Mutating a minibinder against a pilus assembly protein

The target is a pilus assembly protein from Alphaproteobacteria: MHLRHLIKDRRGAAAVEFAFVAPVMIFMYYGLAELTQGMMADRRASHVASAIGDLVAQDTSINTTEMTDVFNVGKAIIAPFPTSGLSMRVSSIRKDAGGNLTVVWSKTSGSMTPITTIASVPANLIANNESVILSESSYIYNSTTKKALPNALTFTQKYYLKPRKTAQVTWSTS

The starting binder is: YIQEPDEESRKNREMMLGKFETIEEILEERLERVKKSGGPGSEFTQAAIRALLEIVRENKKENFA

This is the structural model for those sequences.
């Protein structure tokens, strides 16, 4: 029995086995990284919507300068993801004495447009003569490698927040 | 506050969960094969597979629990 021969065979077999497995593992690693980044983008977009809504809900009145600052907070939260895919919309929704929903004001950043009407809100959220802040984000995620996620994915989030200090957060033109 | 689900976003998250589960199944199968075959270097290969499995399982826990 040639011991050197046996040792070489075991090393050669192990090297071939690892070489066969390694490409699959590398491919899985890149796919996994791509998916993880996608989930991170989704979580950050959710944080954008909740954070900007909360900032508005804490105020009694808000103007253009303050809303721009709110949207800049949202852009900061999406980092390190590019801001070019981020859109935000914050709206004040009121239920009148007759139970009808109206949009009091609606402001946007990015590619969203203001809403002027609203069909419904979650049940029992707003009593008559009350209002809520509707905070929305939309993020378009594009994977760099496009192996596991070849197409852009849009993540949207909606948060309804009760004003914390007043019945309604008013829009100030001054 | 109340978060309202969006159908397109739900579909995208479910598709991503499916891909995580597929990766997990492949890695679990490969780990069992490497454990059966043994041999020089199999411990390193097993550790690498287990590291990837940990990442999959943490993502599932954090995002889909």
């Amino acid at each position: 029995m040639h011991l050197r021969h046996l040792i070489k065979d075991r090393r050669g077999a192990a090297a071939v086995e690892f070489a066969f497995v390694a490409p699959v593992m590398i491919f899985m690693y890149y796919g996994l990284a791509e998916l993880t980044q996608g989930m991170m983008a989704d979580r950050r977009a959710s944080h954008v919507a909740s954070a900007i809504g909360d900032l508005v809900a804490q105020d009694t009145s808000i103007n253009t300068t303050e809303m721009t600052d709110v949207f800049n907070v949202g852009k900061a939260i999406i980092a390190p993801f590019p801001t070019s895919g981020l859109s935000m919309r914050v709206s004040s929704i009121r239920k009148d004495a007759g139970g009808n929903l109206t949009v009091v004001w609606s402001k946007t950043s990015g590619s969203m447009t203001p809403i002027t009407t609203i069909a419904s809100v979650p049940a029992n959220l707003i009593a008559n003569n009350e209002s809520v802040i509707l905070s929305e984000s939309s993020y378009i995620y594009n994977s760099t490698t496009k192996k596991a996620l070849p197409n852009a994915l849009t993540f949207t989030q909606k948060y309804y927040l009760k004003p914390r200090k007043t019945a309604q957060v008013t829009w100030s033109t001054s | 506050y109340i978060q309202e689900p969006d159908e397109e976003s739900r579909k995208n998250r479910e598709m991503m969960l499916g891909k995580f589960e597929t990766i997990e199944e492949i890695l679990e199968e490969r780990l069992e094969r490497v454990k059966k075959s043994g041999g020089p270097g199999s411990e390193f290969t097993q550790a690498a597979i287990r590291a990837l499995l940990e990442i999959v399982r943490e993502n599932k826990k954090e995002n889909f629990a």

All structures and binding outcomes here come from computer prediction rather than measurement.

What happens when the binder takes lysine in place of Tyr1, leucine in place of Ile2 and glutamate in place of Leu27? Tyr1 rests on target Tyr159 and Leu161, Ile2 meets target Leu125 and pairs backbones with Tyr160, and Leu27 grazes target Met28.

Prediction: This step is expected to reduce affinity. Lys1 adds a hydrogen bond to target Ser50, Leu2 shifts to target Pro122, and binder Ile49 loses target Met25. Charge near greasy Met28 may be unfavorable, but no mutation is isolated.

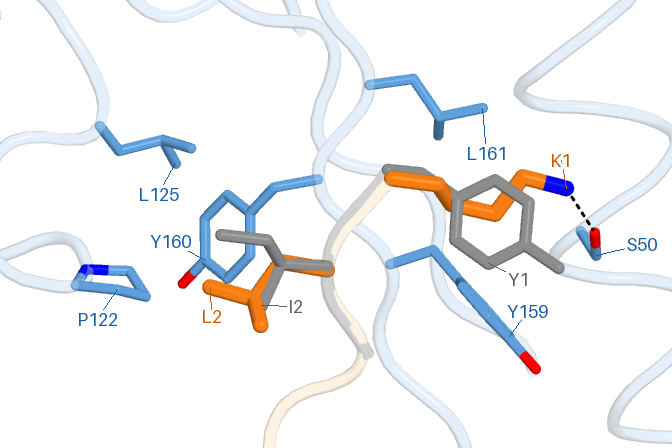
Lysine in place of Tyr1 and leucine in place of Ile2 near target Tyr159, Tyr160 and Leu161, with old side chains gray, new ones orange and target residues blue. Only one of the repeated predictions is pictured each time, with dashes for its possible hydrogen bonds; only those that persist from model to model count as bonds in the text.

How does the binder fare with lysine in place of Ser37 and methionine in place of Phe44? Ser37 hydrogen-bonds to target Glu17, and Phe44 lies against target Phe18.

Prediction: The pair is predicted to be neutral. Lys37 hardly reaches Glu17, while Met44 still covers Phe18, suggesting that neither the hydrogen bond nor the ring is essential.

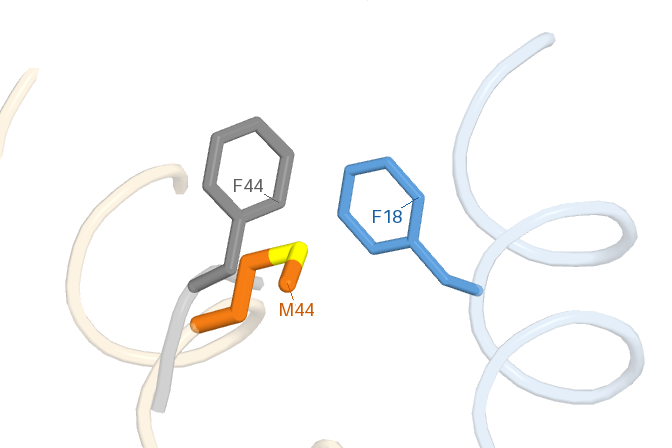
Methionine in place of Phe44, with target Phe18.

What about isoleucine in place of Arg13 and tyrosine in place of Asn63? Arg13 forms a salt bridge with target Asp42, while Asn63 touches target Met39 and hydrogen-bonds to Arg43.

Prediction: The result is expected to be a weaker binder. Ile13 only brushes the target, and Tyr63 lies on Met39 and Arg43 without the hydrogen bond. Losing either polar link could be responsible.

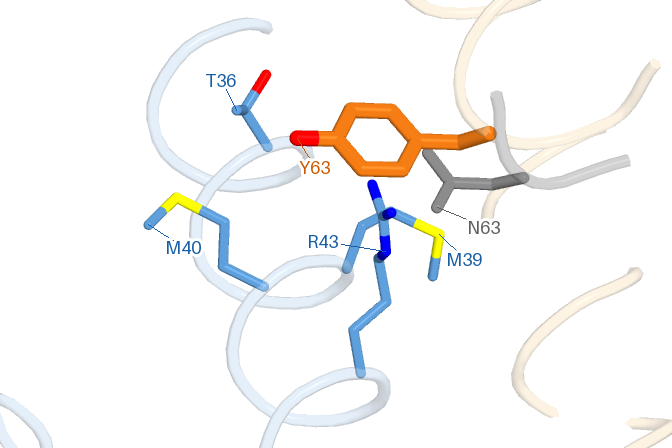
Tyrosine in place of Asn63, with target Met39 and Arg43.

What does tyrosine in place of Lys19 do? This first-helix lysine lies along target Leu35, Ala148 and Leu149, hydrogen-bonding to the Ala148 backbone.

Prediction: The mutation is predicted to impair binding. Tyr19 keeps both leucines but loses Ala148, and binder Met15 and Met16 lose target Leu149 and Phe155, respectively. The rigid ring may crowd its neighbors.

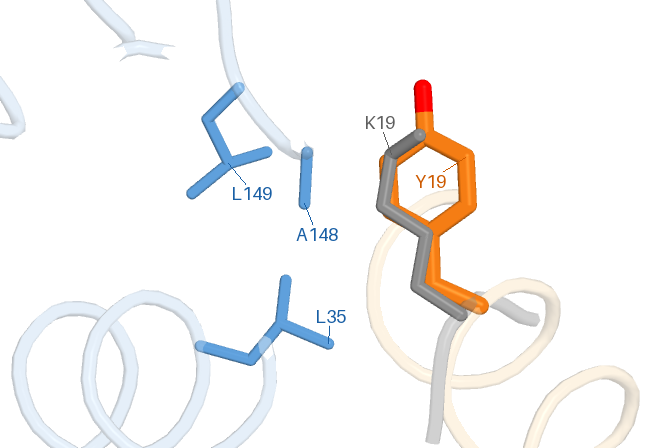
Tyrosine in place of Lys19, with target Leu35, Ala148 and Leu149.

And leucine in place of Lys19, with threonine in place of Asp6? Lys19 has the contacts just described, and Asp6 hydrogen-bonds to target Thr156.

Prediction: Affinity is expected to stay about the same. Leu19 retains only target Leu35, while Thr6 keeps its hydrogen bond and nestles against Thr156. The bond to Ala148 seems dispensable, unless Thr6 compensates.

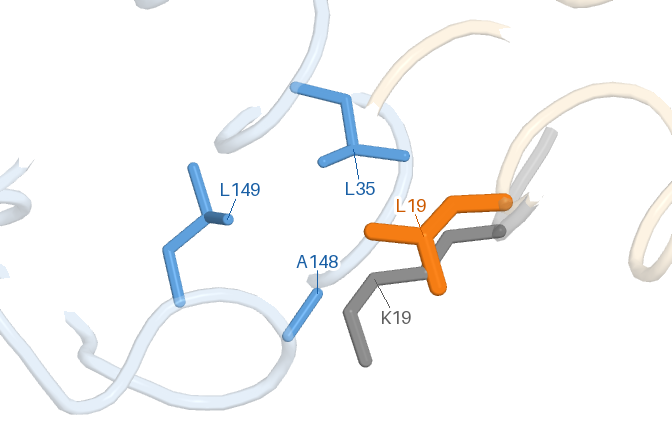
Leucine in place of Lys19, with target Leu35, Ala148 and Leu149.

What follows from valine in place of Thr45, arginine in place of Val56 and methionine in place of Phe64? These second-helix residues contact target Val21, Leu32 and Met39, respectively.

Prediction: Together they are predicted to destabilize the complex. Val45 moves to target Phe18, and neither Arg56 nor Met64 holds a lasting contact. Reduced hydrophobic coverage of Leu32 and Met39 is a plausible cause.

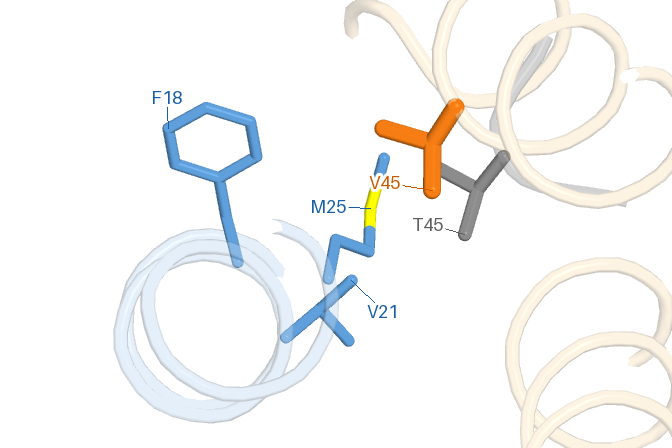
Valine in place of Thr45, with target Phe18 and Val21.

How do asparagine in place of Ser37 and arginine in place of Leu52 compare? Ser37 bonds to target Glu17, and Leu52 sits against target Tyr29.

Prediction: This step is predicted to be deleterious. Asn37 leaves the target, and Arg52 meets target Met25 instead of Tyr29. Losing the Ser37 bond is tolerated earlier, so charge on a nonpolar surface is the likelier problem.

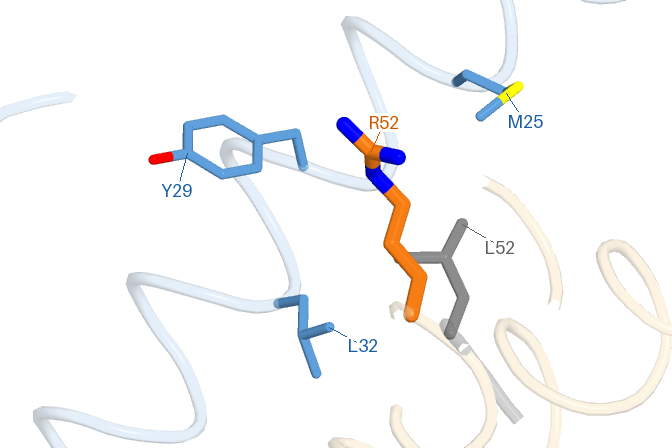
Arginine in place of Leu52, with target Met25, Tyr29 and Leu32.

What is the effect of glutamine in place of Ile55, a second-helix residue touching target Leu32?

Prediction: The mutation is expected to enhance affinity, and it enters the working design. Gln55 still touches Leu32. Binder Ile23, Thr45 and Ile49 gain target Gly31, Phe18 and Val21, respectively, while contacts with target Met25 and Met39 lapse. The helices may settle differently, though the contacts give no clear explanation.

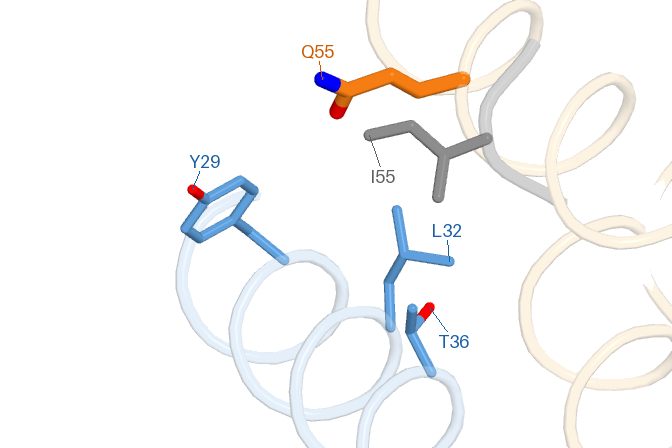
Glutamine in place of Ile55, with target Tyr29, Leu32 and Thr36.

What comes of glutamine in place of Arg13 and methionine in place of Phe64? Arg13 pairs with target Asp42, and Phe64 covers target Met39.

Prediction: This variant is expected to be a much weaker binder. Uncharged Gln13 scarcely touches Asp42, and Met64 again finds no stable partner. Two neighboring anchors probably fail together, in unknown proportions.

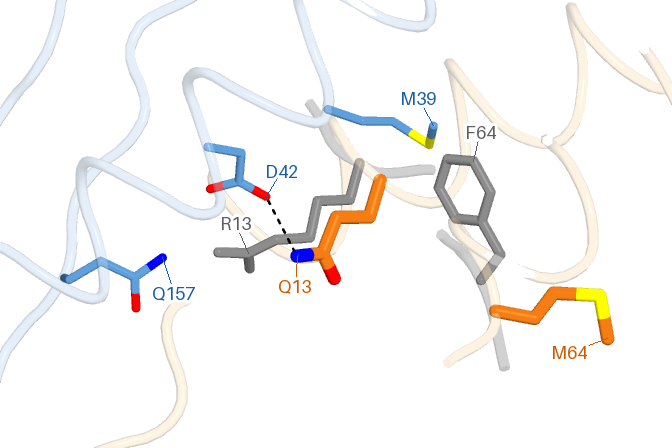
Glutamine in place of Arg13 and methionine in place of Phe64, with target Met39 and Asp42.

What if the binder carries serine in place of Arg13 and tyrosine in place of Gln55? The old residues engage target Asp42 and Leu32, respectively.

Prediction: The pair is predicted to impair binding severely. No reliable bound arrangement emerges, so new contacts cannot be read. Serine cannot form the salt bridge, which fits the earlier losses, but tyrosine may contribute.

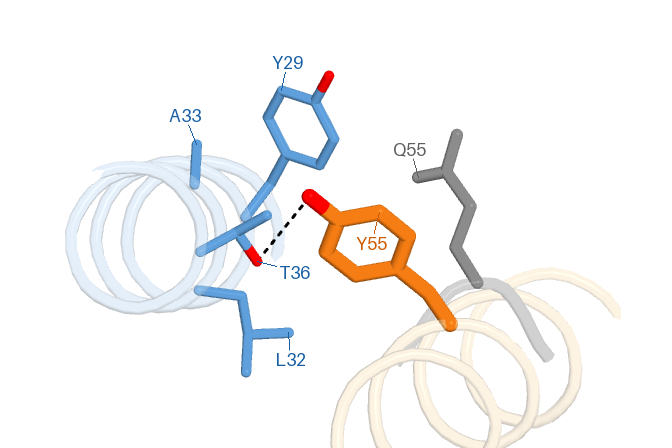
Tyrosine in place of Gln55, with target Tyr29, Leu32 and Thr36.

How about aspartate in place of Ile49 and tryptophan in place of Gln55? Ile49 contacts target Val21, and Gln55 target Leu32.

Prediction: The combination is predicted to be neutral, so Ile49 and Gln55 stay. Asp49 just skims target Met25, while Trp55 spans target Tyr29 and Leu32. Position 55 apparently has room for a ring, whose extra contact may offset the loss at 49.

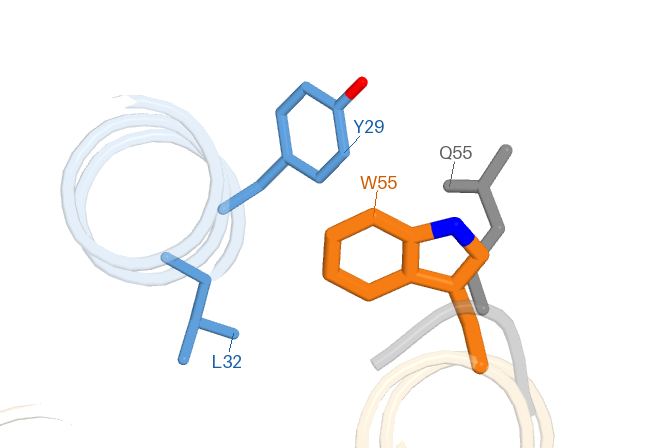
Tryptophan in place of Gln55, with target Tyr29 and Leu32.

What do histidine in place of Gln3 and threonine in place of Val56 bring? Gln3, in the binder's strand, touches and hydrogen-bonds to target Tyr159, while Val56 meets target Leu32.

Prediction: They are predicted to stabilize the complex, and both join the working design. His3 lies against Tyr159 and hydrogen-bonds to target Gln157, while Thr56, shaped like valine, keeps Leu32. A polar ring may suit this aromatic and polar pair, though either mutation could account for the gain.

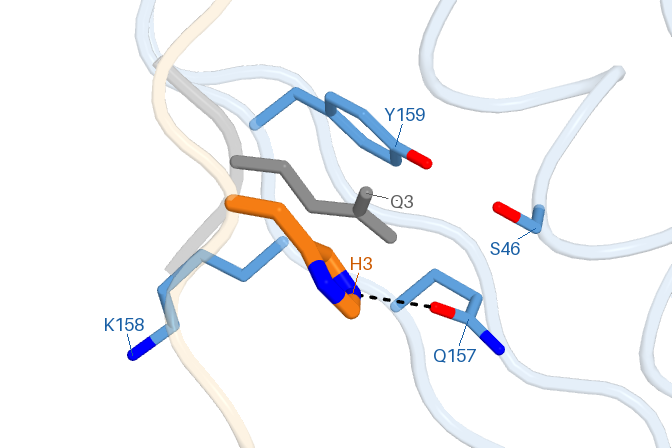
Histidine in place of Gln3, with target Gln157 and Tyr159.

What happens with proline in place of Ile2 and histidine in place of Glu4? Their backbones pair with target Tyr160 and Lys158, respectively. Ile2 also touches target Pro122 and Leu125, and Glu4 bonds to Tyr160.

Prediction: Affinity is expected to fall. Both new residues barely meet the target, and the backbone bonds vanish. Proline lacks an amide hydrogen, so it probably disrupts the strand pairing.

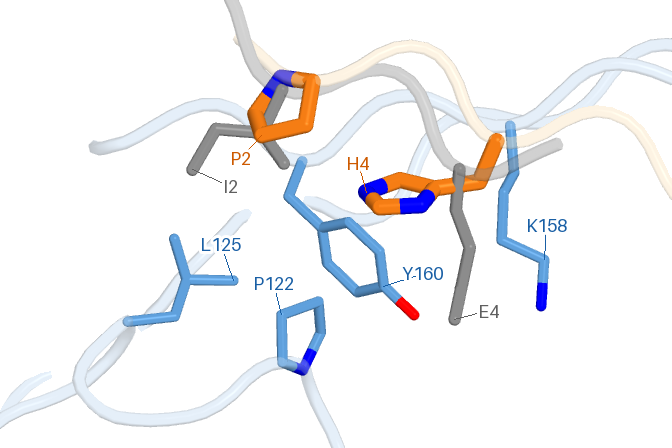
Proline in place of Ile2 and histidine in place of Glu4, with target Lys158 and Tyr160.

What results from phenylalanine in place of Tyr1, leucine in place of Ile23 and proline in place of Leu52? On the target, Tyr1 touches Tyr159, Ile23 touches Met28, Gly31 and Leu32, and Leu52 touches Met25, Met28 and Tyr29.

Prediction: This step is predicted to be strongly deleterious. Phe1 adds Leu161, Leu23 loses Gly31, and Pro52 loses Met28. Binder Ala48, Thr56 and Asn59 also shed contacts, suggesting that proline distorts the second helix.

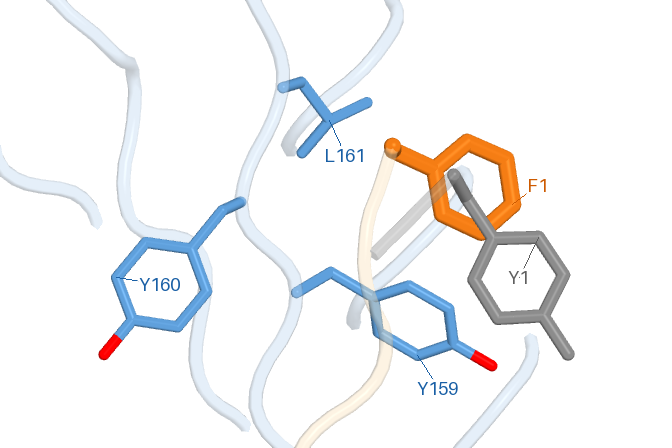
Phenylalanine in place of Tyr1, with target Tyr159 and Leu161.

How does the binder respond to lysine in place of Phe20, proline in place of Val34 and glutamate in place of Leu52? Phe20 covers target Leu32 and Leu35, Val34 grazes target Glu17 and Val21, and Leu52 sits on target Met25, Met28 and Tyr29.

Prediction: The trio is expected to reduce affinity sharply, and no dependable placement is found. Two charges on a hydrophobic face and a proline within a helix are all plausible causes.

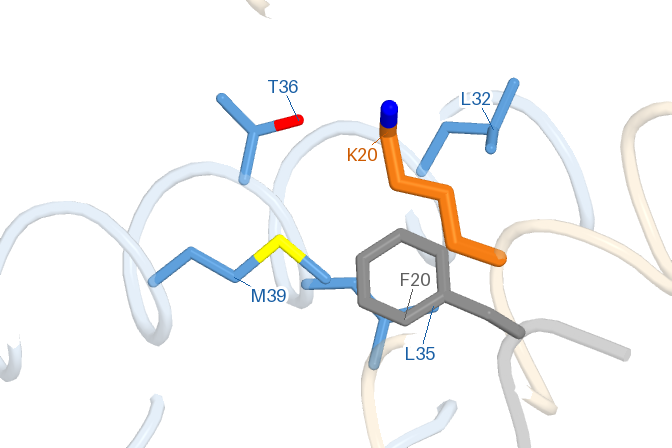
Lysine in place of Phe20, with target Leu32, Leu35 and Met39.

What about threonine in place of Ser9 and isoleucine in place of Met16? Ser9 hydrogen-bonds to the backbone and side chain of target Thr156, and Met16 contacts target Leu35, Met39, Leu149 and Phe155.

Prediction: The pair is predicted to improve binding, and the working design keeps both. Thr9 retains the backbone bond and reaches Phe155, while Ile16 trades Phe155 for target Leu153. Together the branched side chains may fill this hydrophobic patch more snugly.

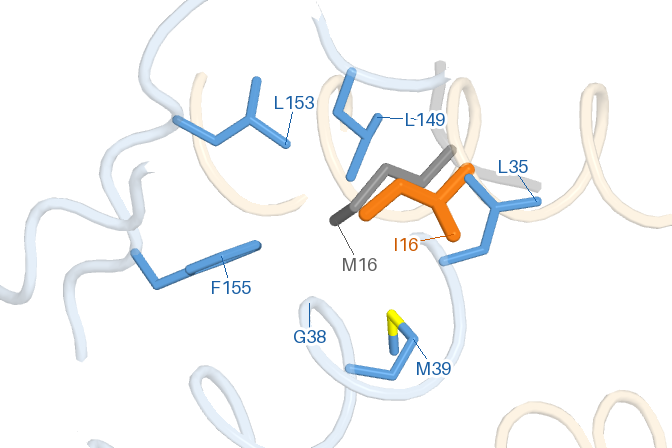
Isoleucine in place of Met16, with target Leu35, Met39, Leu149 and Leu153.

What follows from serine in place of Asp6, alanine in place of Ser37 and tyrosine in place of Thr45? Asp6 now rests on target Thr156, Ser37 hardly touches target Glu17, and Thr45 meets target Phe18 and Val21.

Prediction: The result is expected to be a stronger binder and becomes the working design. Ser6 adds a backbone hydrogen bond with Thr156, Ala37 fits against target Ala14 and Glu17, and Tyr45 keeps both partners. Binder Arg30 gains a salt bridge to Glu17. Longer backbone pairing and closer helix contact may both help.

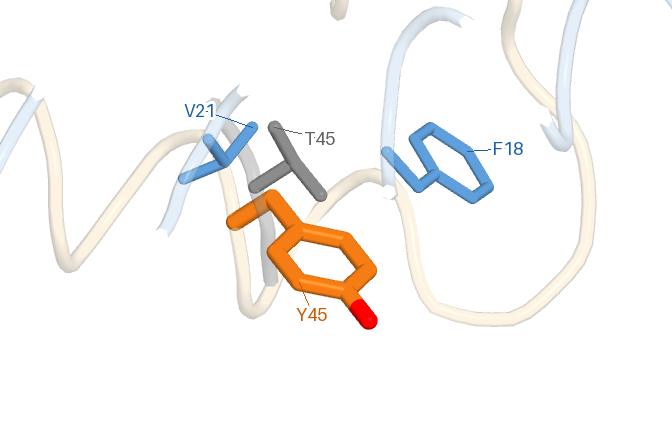
Tyrosine in place of Thr45, with target Phe18 and Val21.

What do histidine in place of Tyr45 and leucine in place of Asn59 do? Tyr45 covers target Phe18 and Val21, while Asn59 touches target Leu32 and hydrogen-bonds to Thr36.

Prediction: They are predicted to destabilize the complex. His45 trades Val21 for target Glu17, binder Arg30 and Arg33 lose their salt bridges to Glu17, and Leu59 cannot bond to Thr36. These polar losses probably outweigh new packing elsewhere.

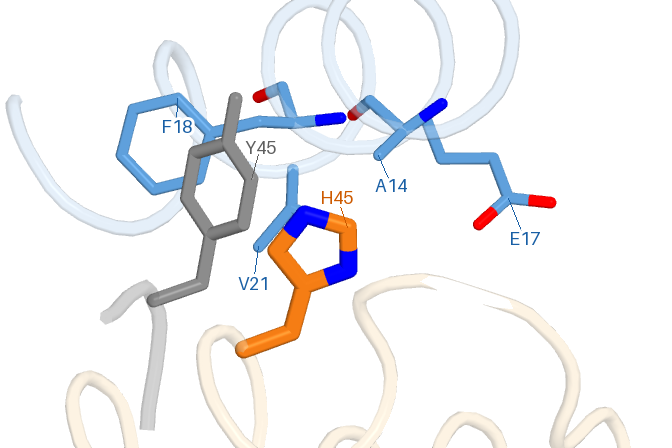
Histidine in place of Tyr45, with target Glu17, Phe18 and Val21.

The best design overall carries His3, Ser6, Thr9, Ile16, Ala37, Tyr45, Gln55 and Thr56, and is expected to be a much stronger binder than the start, with a confidently modelled interface: YIHEPSEETRKNREMILGKFETIEEILEERLERVKKAGGPGSEFYQAAIRALLEQTRENKKENFA

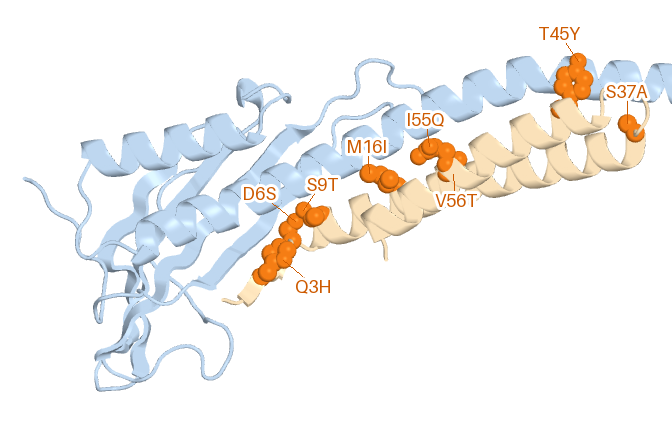
The whole final complex, with the target pale blue, the binder pale orange and side chains that differ from the start as orange spheres.

The predictions favor a binder whose opening residues pair backbones with target Thr156, Lys158 and Tyr160, with a polar ring at binder position 3 and small hydroxyl side chains at 6 and 9. They favor hydrophobic Ile16, Phe20, Ile23, Leu52 and Phe64 over the target's helical face from Met25 to Met39, and tyrosine at 45 against target Phe18 and Val21. Position 55 does best with glutamine.

Around that core, the favored polar links are binder Arg13 to target Asp42, binder Arg30 and Arg33 to target Glu17, binder Asn59 to target Thr36, and binder Asn63 to target Arg43. The predictions disfavor replacing Arg13, a ring at 19, charge at 20, 52 or 56, and proline in the strand or helices, though most of these lessons rest on combined mutations.